Interviewer: A strand edge flanked by nonpolar side chains poses a double problem: a partner must satisfy backbone hydrogen bonds while fitting the greasy surface around them. Here that site belongs to 1-acyl-sn-glycerol-3-phosphate acyltransferase from an Actinomycetota bacterium.

The target sequence is: MADKPKPGIGRVALQSGAVVVPVAIYGSQKVRNWKKLQAPKVRVSFGEPLRYEIVADPTREQQQAVADEIFAEIKALYAELEASAKS

The starting 90-residue minibinder is: GEEDEVTLEFEDIDEDGPEGSLTFVVEVIPADDDALGRLVAAVVRDVRRALPGDRTVALVLLFHPSATPEEIRRARRRFARMFLRLAAAQ

Predicted complex (target, then binder):
């Protein structure tokens, strides 16, 4: 997963006041024997809706901070899906 | 069942594709089912491309500021249904 999320999502969230729902998608199936069926499982998890106070002209730091928070939520969701898939 | 019938048709394609399987940003979930289908199909394709490496596909859904919790839940279900259907279809 990339270390640096795009700051644009933070700008959109702050300027529009949009409700942001992070989503993680995990697919852990391996294609080990293609001659036999190897049915992949795909899991989807939705995070809590995030809402930010509107800032009409956010600084780049504000934009990046929001983007970082959103990505942190996605990483947490992914970790839960991965753990569930391996149990 | 959604998990039991997904069959990947690979034949020795190079699945070691891009490792940067990453974030899609969806500003607004399309109300039009055709537009939603195209978006979801792109996501499914990227997930399948990432499968051999256990890559993550991350997504952000955006809703209008006035969206109620009920509207958000309904949209999530709509997205999830379409996603699972297209993932199962290939």
């Amino acid at each position: 997963m990339a270390d640096k999320p795009k700051p644009g999502i933070g700008r959109v969230a702050l300027q529009s006041g949009a409700v942001v729902v992070p989503v993680a998608i995990y697919g852990s199936q391996k294609v080990r024997n293609w001659k036999k069926l190897q049915a992949p499982k795909v899991r989807v998890s939705f995070g809590e809706p995030l809402r930010y106070e509107i800032v009409a002209d956010p600084t780049r730091e504000q934009q990046q901070a929001v983007a970082d928070e959103i990505f942190a939520e996605i990483k947490a969701l992914y970790a839960e899906l991965e753990a569930s898939a391996k149990s | 069942g959604e998990e039991d019938e997904v069959t990947l048709e690979f034949e020795d394609i190079d699945e070691d594709g891009p490792e940067g399987s990453l974030t899609f940003v969806v500003e607004v979930i399309p109300a039009d089912d055709d537009a939603l289908g195209r978006l979801v199909a792109a996501v499914v394709r990227d997930v399948r491309r990432a499968l051999p490496g256990d890559r993550t596909v991350a997504l952000v859904l955006l809703f209008h500021p006035s969206a109620t919790p009920e509207e958000i839940r309904r949209a999530r279900r709509r997205f999830a249904r379409m996603f699972l259907r297209l993932a199962a279809a290939q």

How do they meet?

Designer: Every structure and binding effect here comes from a computational prediction, with nothing measured. The binder's second strand pairs with the target, its Val57, Leu59, Leu61 and Phe63 making backbone hydrogen bonds to target Ile25, Val23, Val21 and Val19, respectively. Its third helix lies over target Phe46.

Interviewer: What does E3R/V47I/L61A do to the binder?

Designer: It is predicted to impair binding. Leu61 originally rests against target Val23 and Phe46, which alanine would struggle to reach. However, the variant cannot be placed reliably, and the two helix substitutions may contribute.

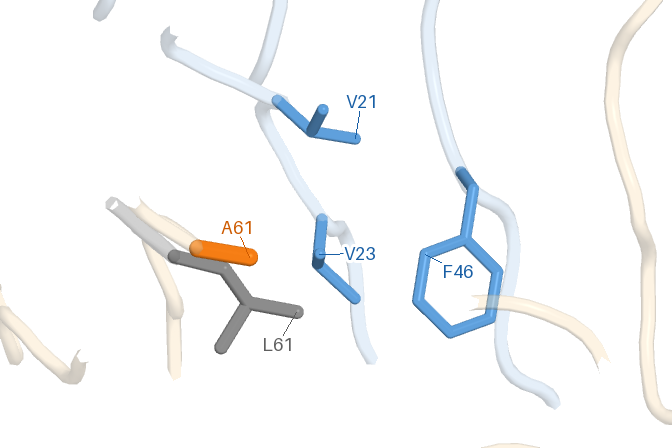
L61A near target Val21, Val23 and Phe46, with the old side chain gray, the new one orange and target residues blue. Throughout, dashed lines are the polar contacts of just the one model drawn; the description keeps to bonds found in a majority of the models.

Interviewer: And V43E/D54L/L61K?

Designer: Predicted affinity falls sharply, so the starting design remains the running best. No dependable bound structure emerges. Charges replace both Leu61 and Val43, which grazes target Ile25, and burying them against nonpolar groups would probably be costly.

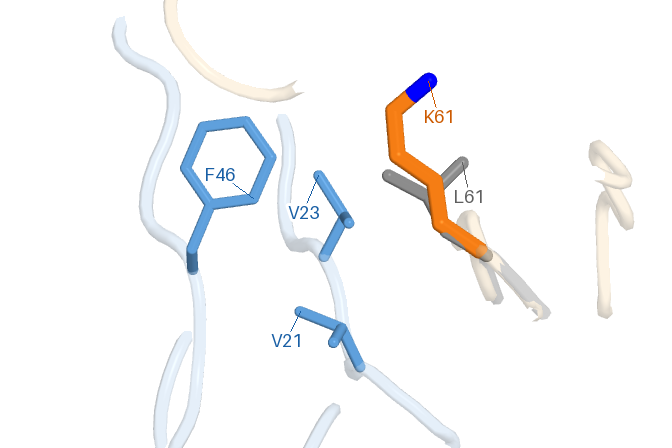
L61K beside target Val21, Val23 and Phe46.

Interviewer: What about T56Q/A87M?

Designer: This pair is predicted to improve binding and becomes the running best. In the loop before the second strand, Thr56 touches target Met1 and Tyr78; Gln56 keeps only Tyr78. The binder shifts, letting its Val57 and Ala58 backbones hydrogen-bond to that tyrosine. Those bonds may explain the gain, though Met87, in the third helix without a steady contact, could also influence the shift.

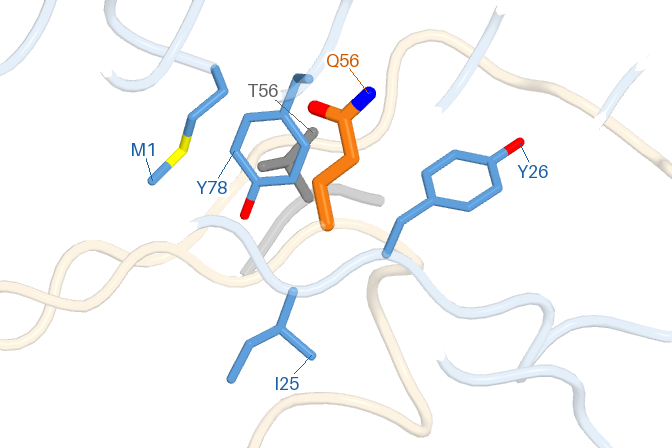
T56Q with target Met1, Ile25, Tyr26 and Tyr78.

Interviewer: How does E19Q/V28A compare?

Designer: Predicted binding is about the same, and neither substitution is kept. Both loop positions start without stable target contacts, and Gln19 merely brushes target Asp3. The backbone bonds to target Tyr78 disappear, suggesting they are dispensable.

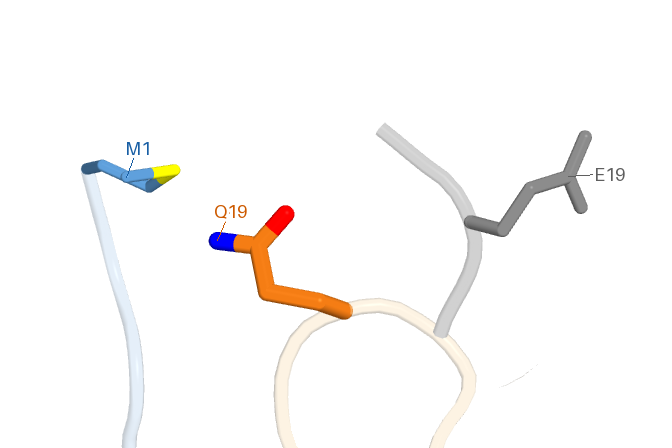
E19Q near target Met1, with the old binder overlaid on the new pose.

Interviewer: And E9R/F10I?

Designer: Predicted affinity is essentially unchanged, so the running best stands. Neither loop residue engages the target before or after. The bonds to target Tyr78 again drop away, while binder Leu51 settles against target Gly27.

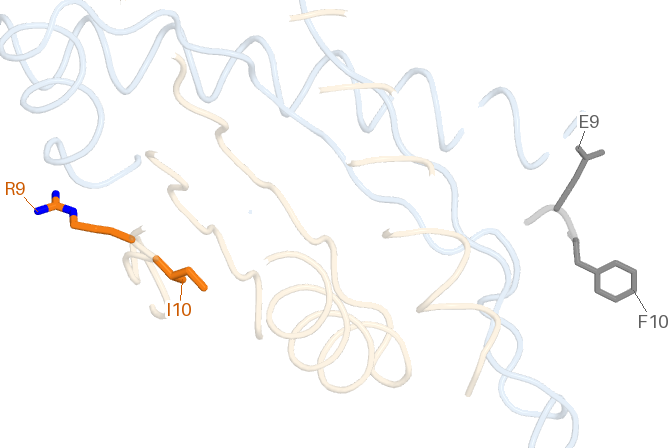
E9R and F10I, with the old binder overlaid on the new pose.

Interviewer: What happens with F10D/E19Q/L62K?

Designer: That variant is expected to be a weaker binder. Leu62, on the pairing strand, covers target Ala18 and Val20; lysine trades Val20 for target Val12. A charge probably suits this nonpolar patch poorly, although the loop substitutions, which make little contact, cannot be excluded.

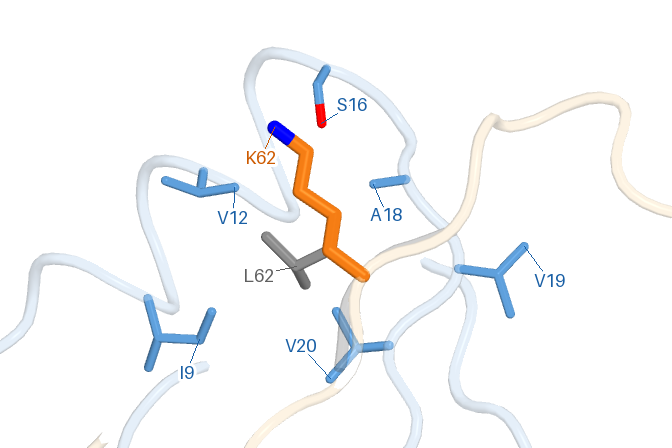
L62K among target Val12, Ala18 and Val20.

Interviewer: How does L59H/V60A/I72L fare?

Designer: Predicted binding is weaker. His59 keeps its backbone bond but loses leucine's packing against target Val23 and Ile25, and Ala60 no longer reaches target Ile9. In the third helix, Leu72 keeps target Val19 and adds Pro49, apparently too little to offset the thinner strand packing.

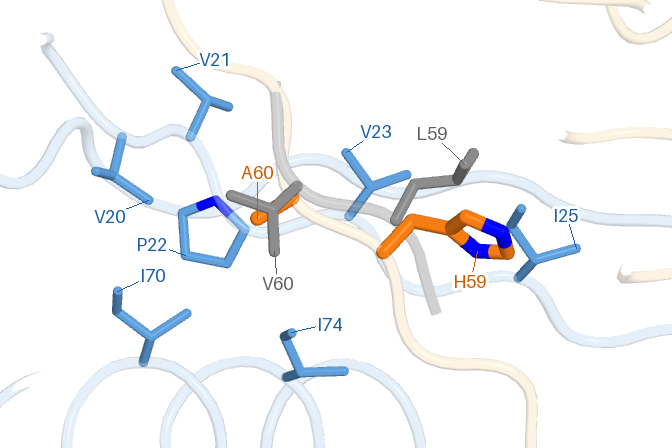
L59H and V60A near target Val20, Val23, Ile25 and Ile70.

Interviewer: And D12E/E15N/L61N?

Designer: These are expected to reduce affinity. The loop substitutions hardly meet the target. Asn61 retains the backbone bond to target Val21 but gives up target Val23 and Phe46, suggesting that strand pairing needs nonpolar packing alongside it.

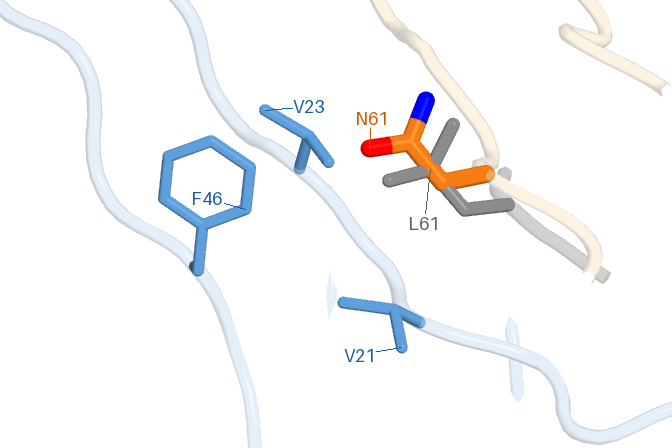
L61N facing target Val21, Val23 and Phe46.

Interviewer: What does L51V/L59Q do?

Designer: Predicted affinity falls. In the second helix, Val51 keeps target Gln29 and adds Gly27. Gln59 still touches target Val23 but loses Ile25, whose backbone bond to binder Val57 also goes. As with histidine, a polar side chain seems a poor replacement for Leu59.

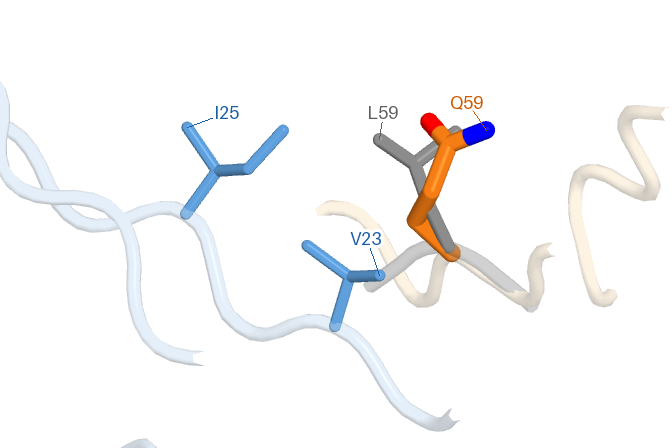
L59Q beside target Val23 and Ile25.

Interviewer: What about V57I/F63S?

Designer: The pair is predicted to impair binding. Ile57 holds target Ile25 as valine does, though without the bond to target Tyr78. Ser63 preserves the strand pairing but loses the ring's contact with target Val21, plausibly the greater cost.

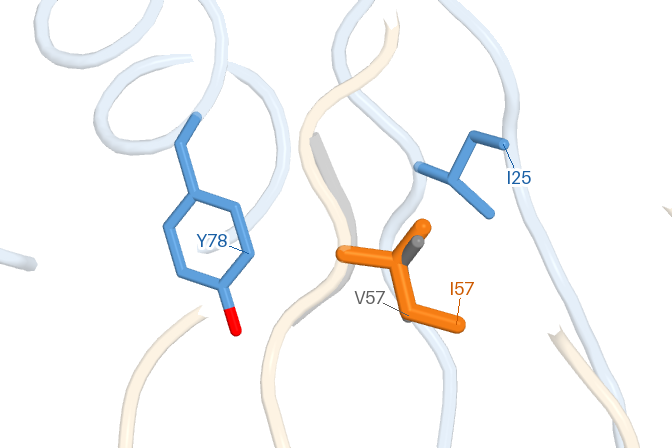
V57I with target Ile25 and Tyr78.

Interviewer: And D46R/L51M/D54G?

Designer: Predicted affinity rises, and all three enter the running best. Where Leu51 touches target Gln29, flexible Met51 lies against target Gly27. Loop residue Gly54 drops aspartate's glancing contact with target Gln29, while position 46 in the second helix has no steady partner either way. The binder shifts, but the contacts do not clearly explain the gain.

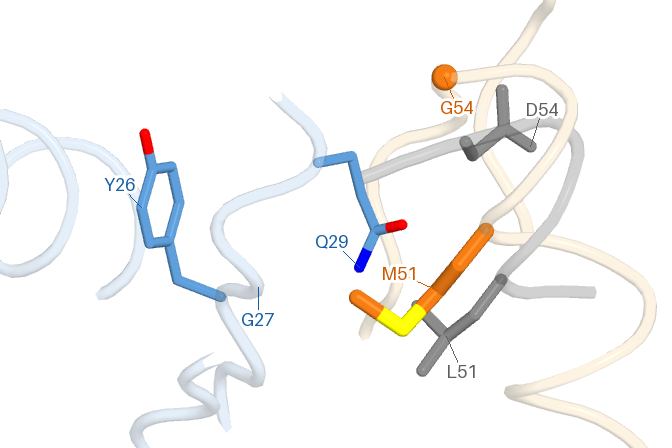
L51M and D54G near target Tyr26, Gly27 and Gln29.

Interviewer: How does P52A/A58S/R76K compare?

Designer: It is expected to be a stronger binder and becomes the running best. Ser58 keeps alanine's contact with target Ile74, and Lys76 keeps arginine's with target Phe46. Binder Leu59 gains target Ile25, while the third helix loses some packing against target Val42 and Val44. Position 52 has no stable contact, though removing proline might relax the second helix. No single substitution can be credited.

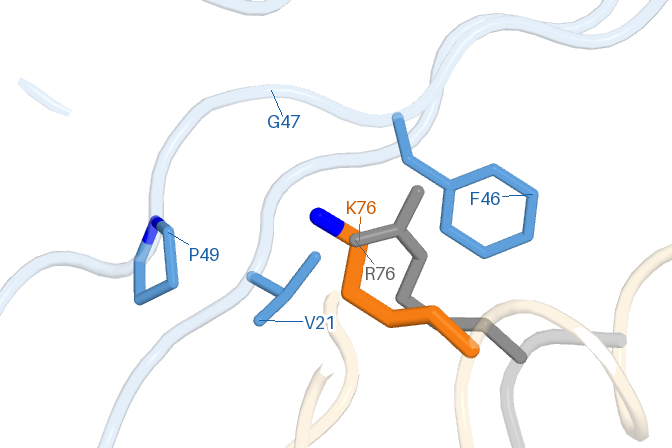
R76K beside target Val21, Phe46 and Pro49.

Interviewer: What happens with E19R/G53R/L61W?

Designer: Predicted binding is weaker. Trp61 touches target Val23 and Phe46 just as leucine does, and the arginines make little or no contact. Binder Val25 loses target Ile9. The bulky ring may fit less comfortably, but the contacts leave that unresolved.

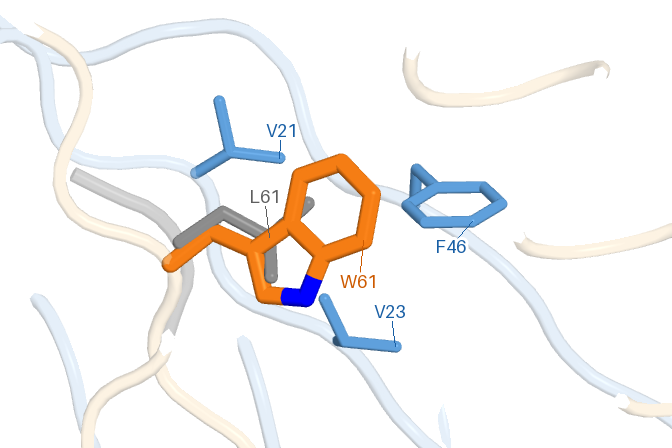
L61W with target Val21, Val23 and Phe46.

Interviewer: And E19R/L61W alone?

Designer: Predicted affinity still falls, so the loss does not require G53R. Arg19 now forms a salt bridge with target Asp3, while Trp61 keeps target Phe46 but loses Val23. Shape at position 61 seems to matter as well as nonpolar character.

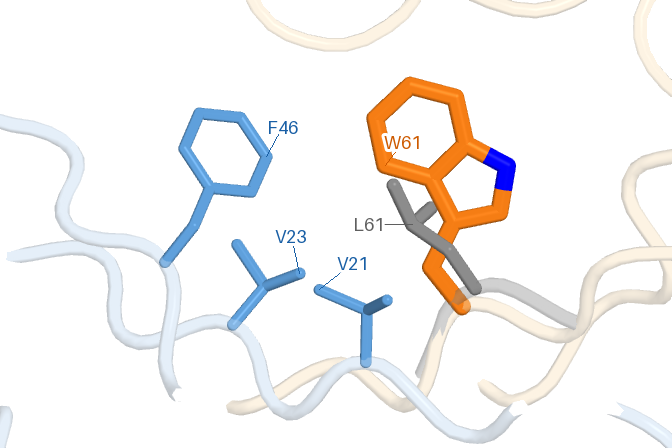
L61W near target Val21, Val23 and Phe46.

Interviewer: What about E19R/L61W/I72R?

Designer: This is expected to be a far weaker binder than the running best. Only I72R separates it from the previous variant, implicating that substitution in the extra loss. Arginine still touches target Val19, but brings charge to a nonpolar contact. Binder Pro65 loses target Gly17 and its hydrogen bond to target Arg51, and binder Phe79 leaves target Phe46.

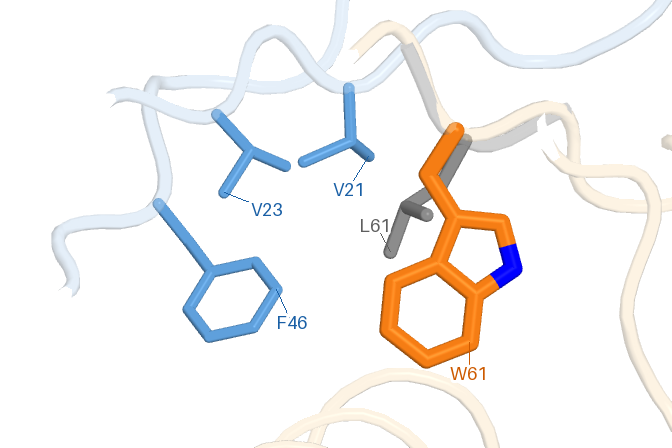
L61W alongside target Val21, Val23 and Phe46.

Interviewer: How does E19S/F63R fare?

Designer: It is expected to reduce affinity greatly. Position 19 stays unengaged. Arg63 keeps the backbone bond to target Val19 but loses the packing against target Val21, suggesting that a long, charged chain cannot stand in for the flat, nonpolar ring.

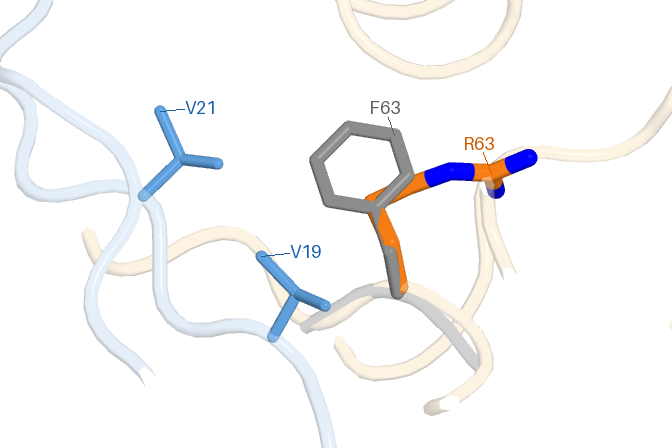
F63R beside target Val19 and Val21.

Interviewer: And S58Y/F63S?

Designer: Predicted binding is much weaker. Tyr58 reaches target Phe71 as well as Ile74, yet Ser63 again loses target Val21, and binder Val25 loses target Ile9. The missing ring is a likely cause, though tyrosine's bulk may also hurt.

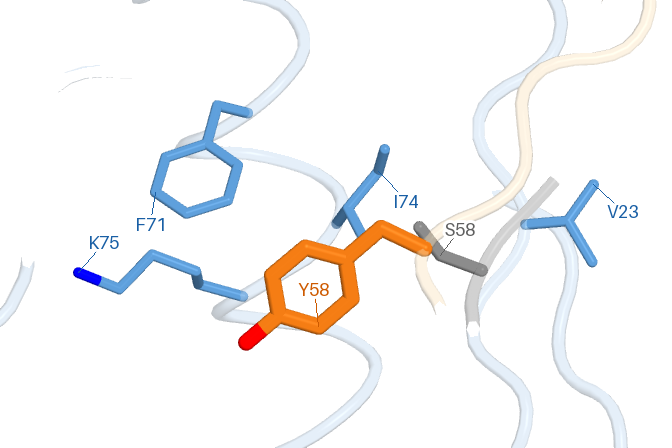
S58Y among target Val23, Phe71, Ile74 and Lys75.

Interviewer: What does D14E/P18E/F83L do?

Designer: It is predicted to impair binding. In the third helix, Phe83 reaches target Ile25, whereas the smaller leucine meets target Val44. Glu14 loses aspartate's loop contact with target Lys6, and position 18 remains unengaged. Either lost contact could matter, as could loosening the loop by removing proline.

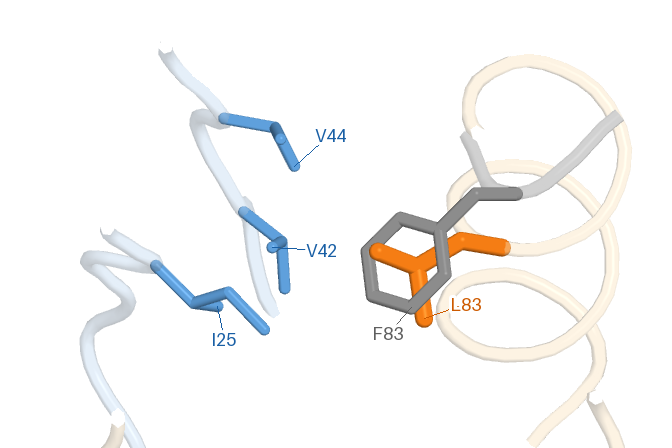
F83L with target Ile25, Val42 and Val44.

Interviewer: What about S58V/L62W?

Designer: Predicted affinity falls steeply. Both keep their old contacts, with Val58 adding target Phe71 and Trp62 adding target Val12 and Ala13, but binder Val25 loses target Ile9. Larger side chains may disturb the overall fit even while touching more residues.

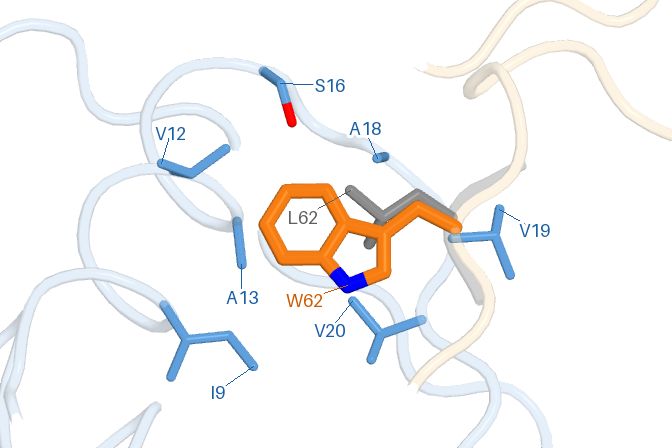
L62W among target Val12, Ala13, Ala18 and Val20.

Interviewer: Which design is best overall?

Designer: The one combining T56Q/A87M, D46R/L51M/D54G and P52A/A58S/R76K. Its predicted binding is far stronger than the starting design's, and its interface is modelled with confidence. In that complex, Met51 touches target Ile25, Gly27 and Gln29, and Met87 reaches target Val42.

Its sequence is: GEEDEVTLEFEDIDEDGPEGSLTFVVEVIPADDDALGRLVAAVVRRVRRAMAGGRQVSLVLLFHPSATPEEIRRAKRRFARMFLRLMAAQ

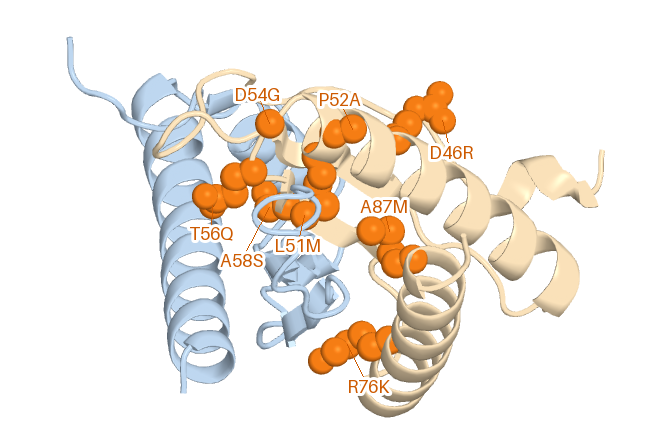
The final complex, with the target pale blue, the binder pale orange and side chains that differ from the start as orange spheres.

Interviewer: So what does this target want from a binder?

Designer: The predictions favor a strand paired with target Val19, Val21 and Val23 and lined with well-fitting nonpolar side chains. That means leucine at binder positions 59, 61 and 62, valine at 60 and phenylalanine at 63. The third helix supports it, with Ile72 on target Val19, Phe79 on target Phe46 and Phe83 on target Ile25.

The predicted gains come from around that core, in combinations that include Met51, Gln56 and a small Ser58. Because substitutions come in groups, individual preferences remain inferences. Still, the predictions favor avoiding charge at binder positions 61, 62, 63 and 72, polar replacements at 59, 61 and 63, alanine at 60 or 61, and tryptophan at 61 or 62.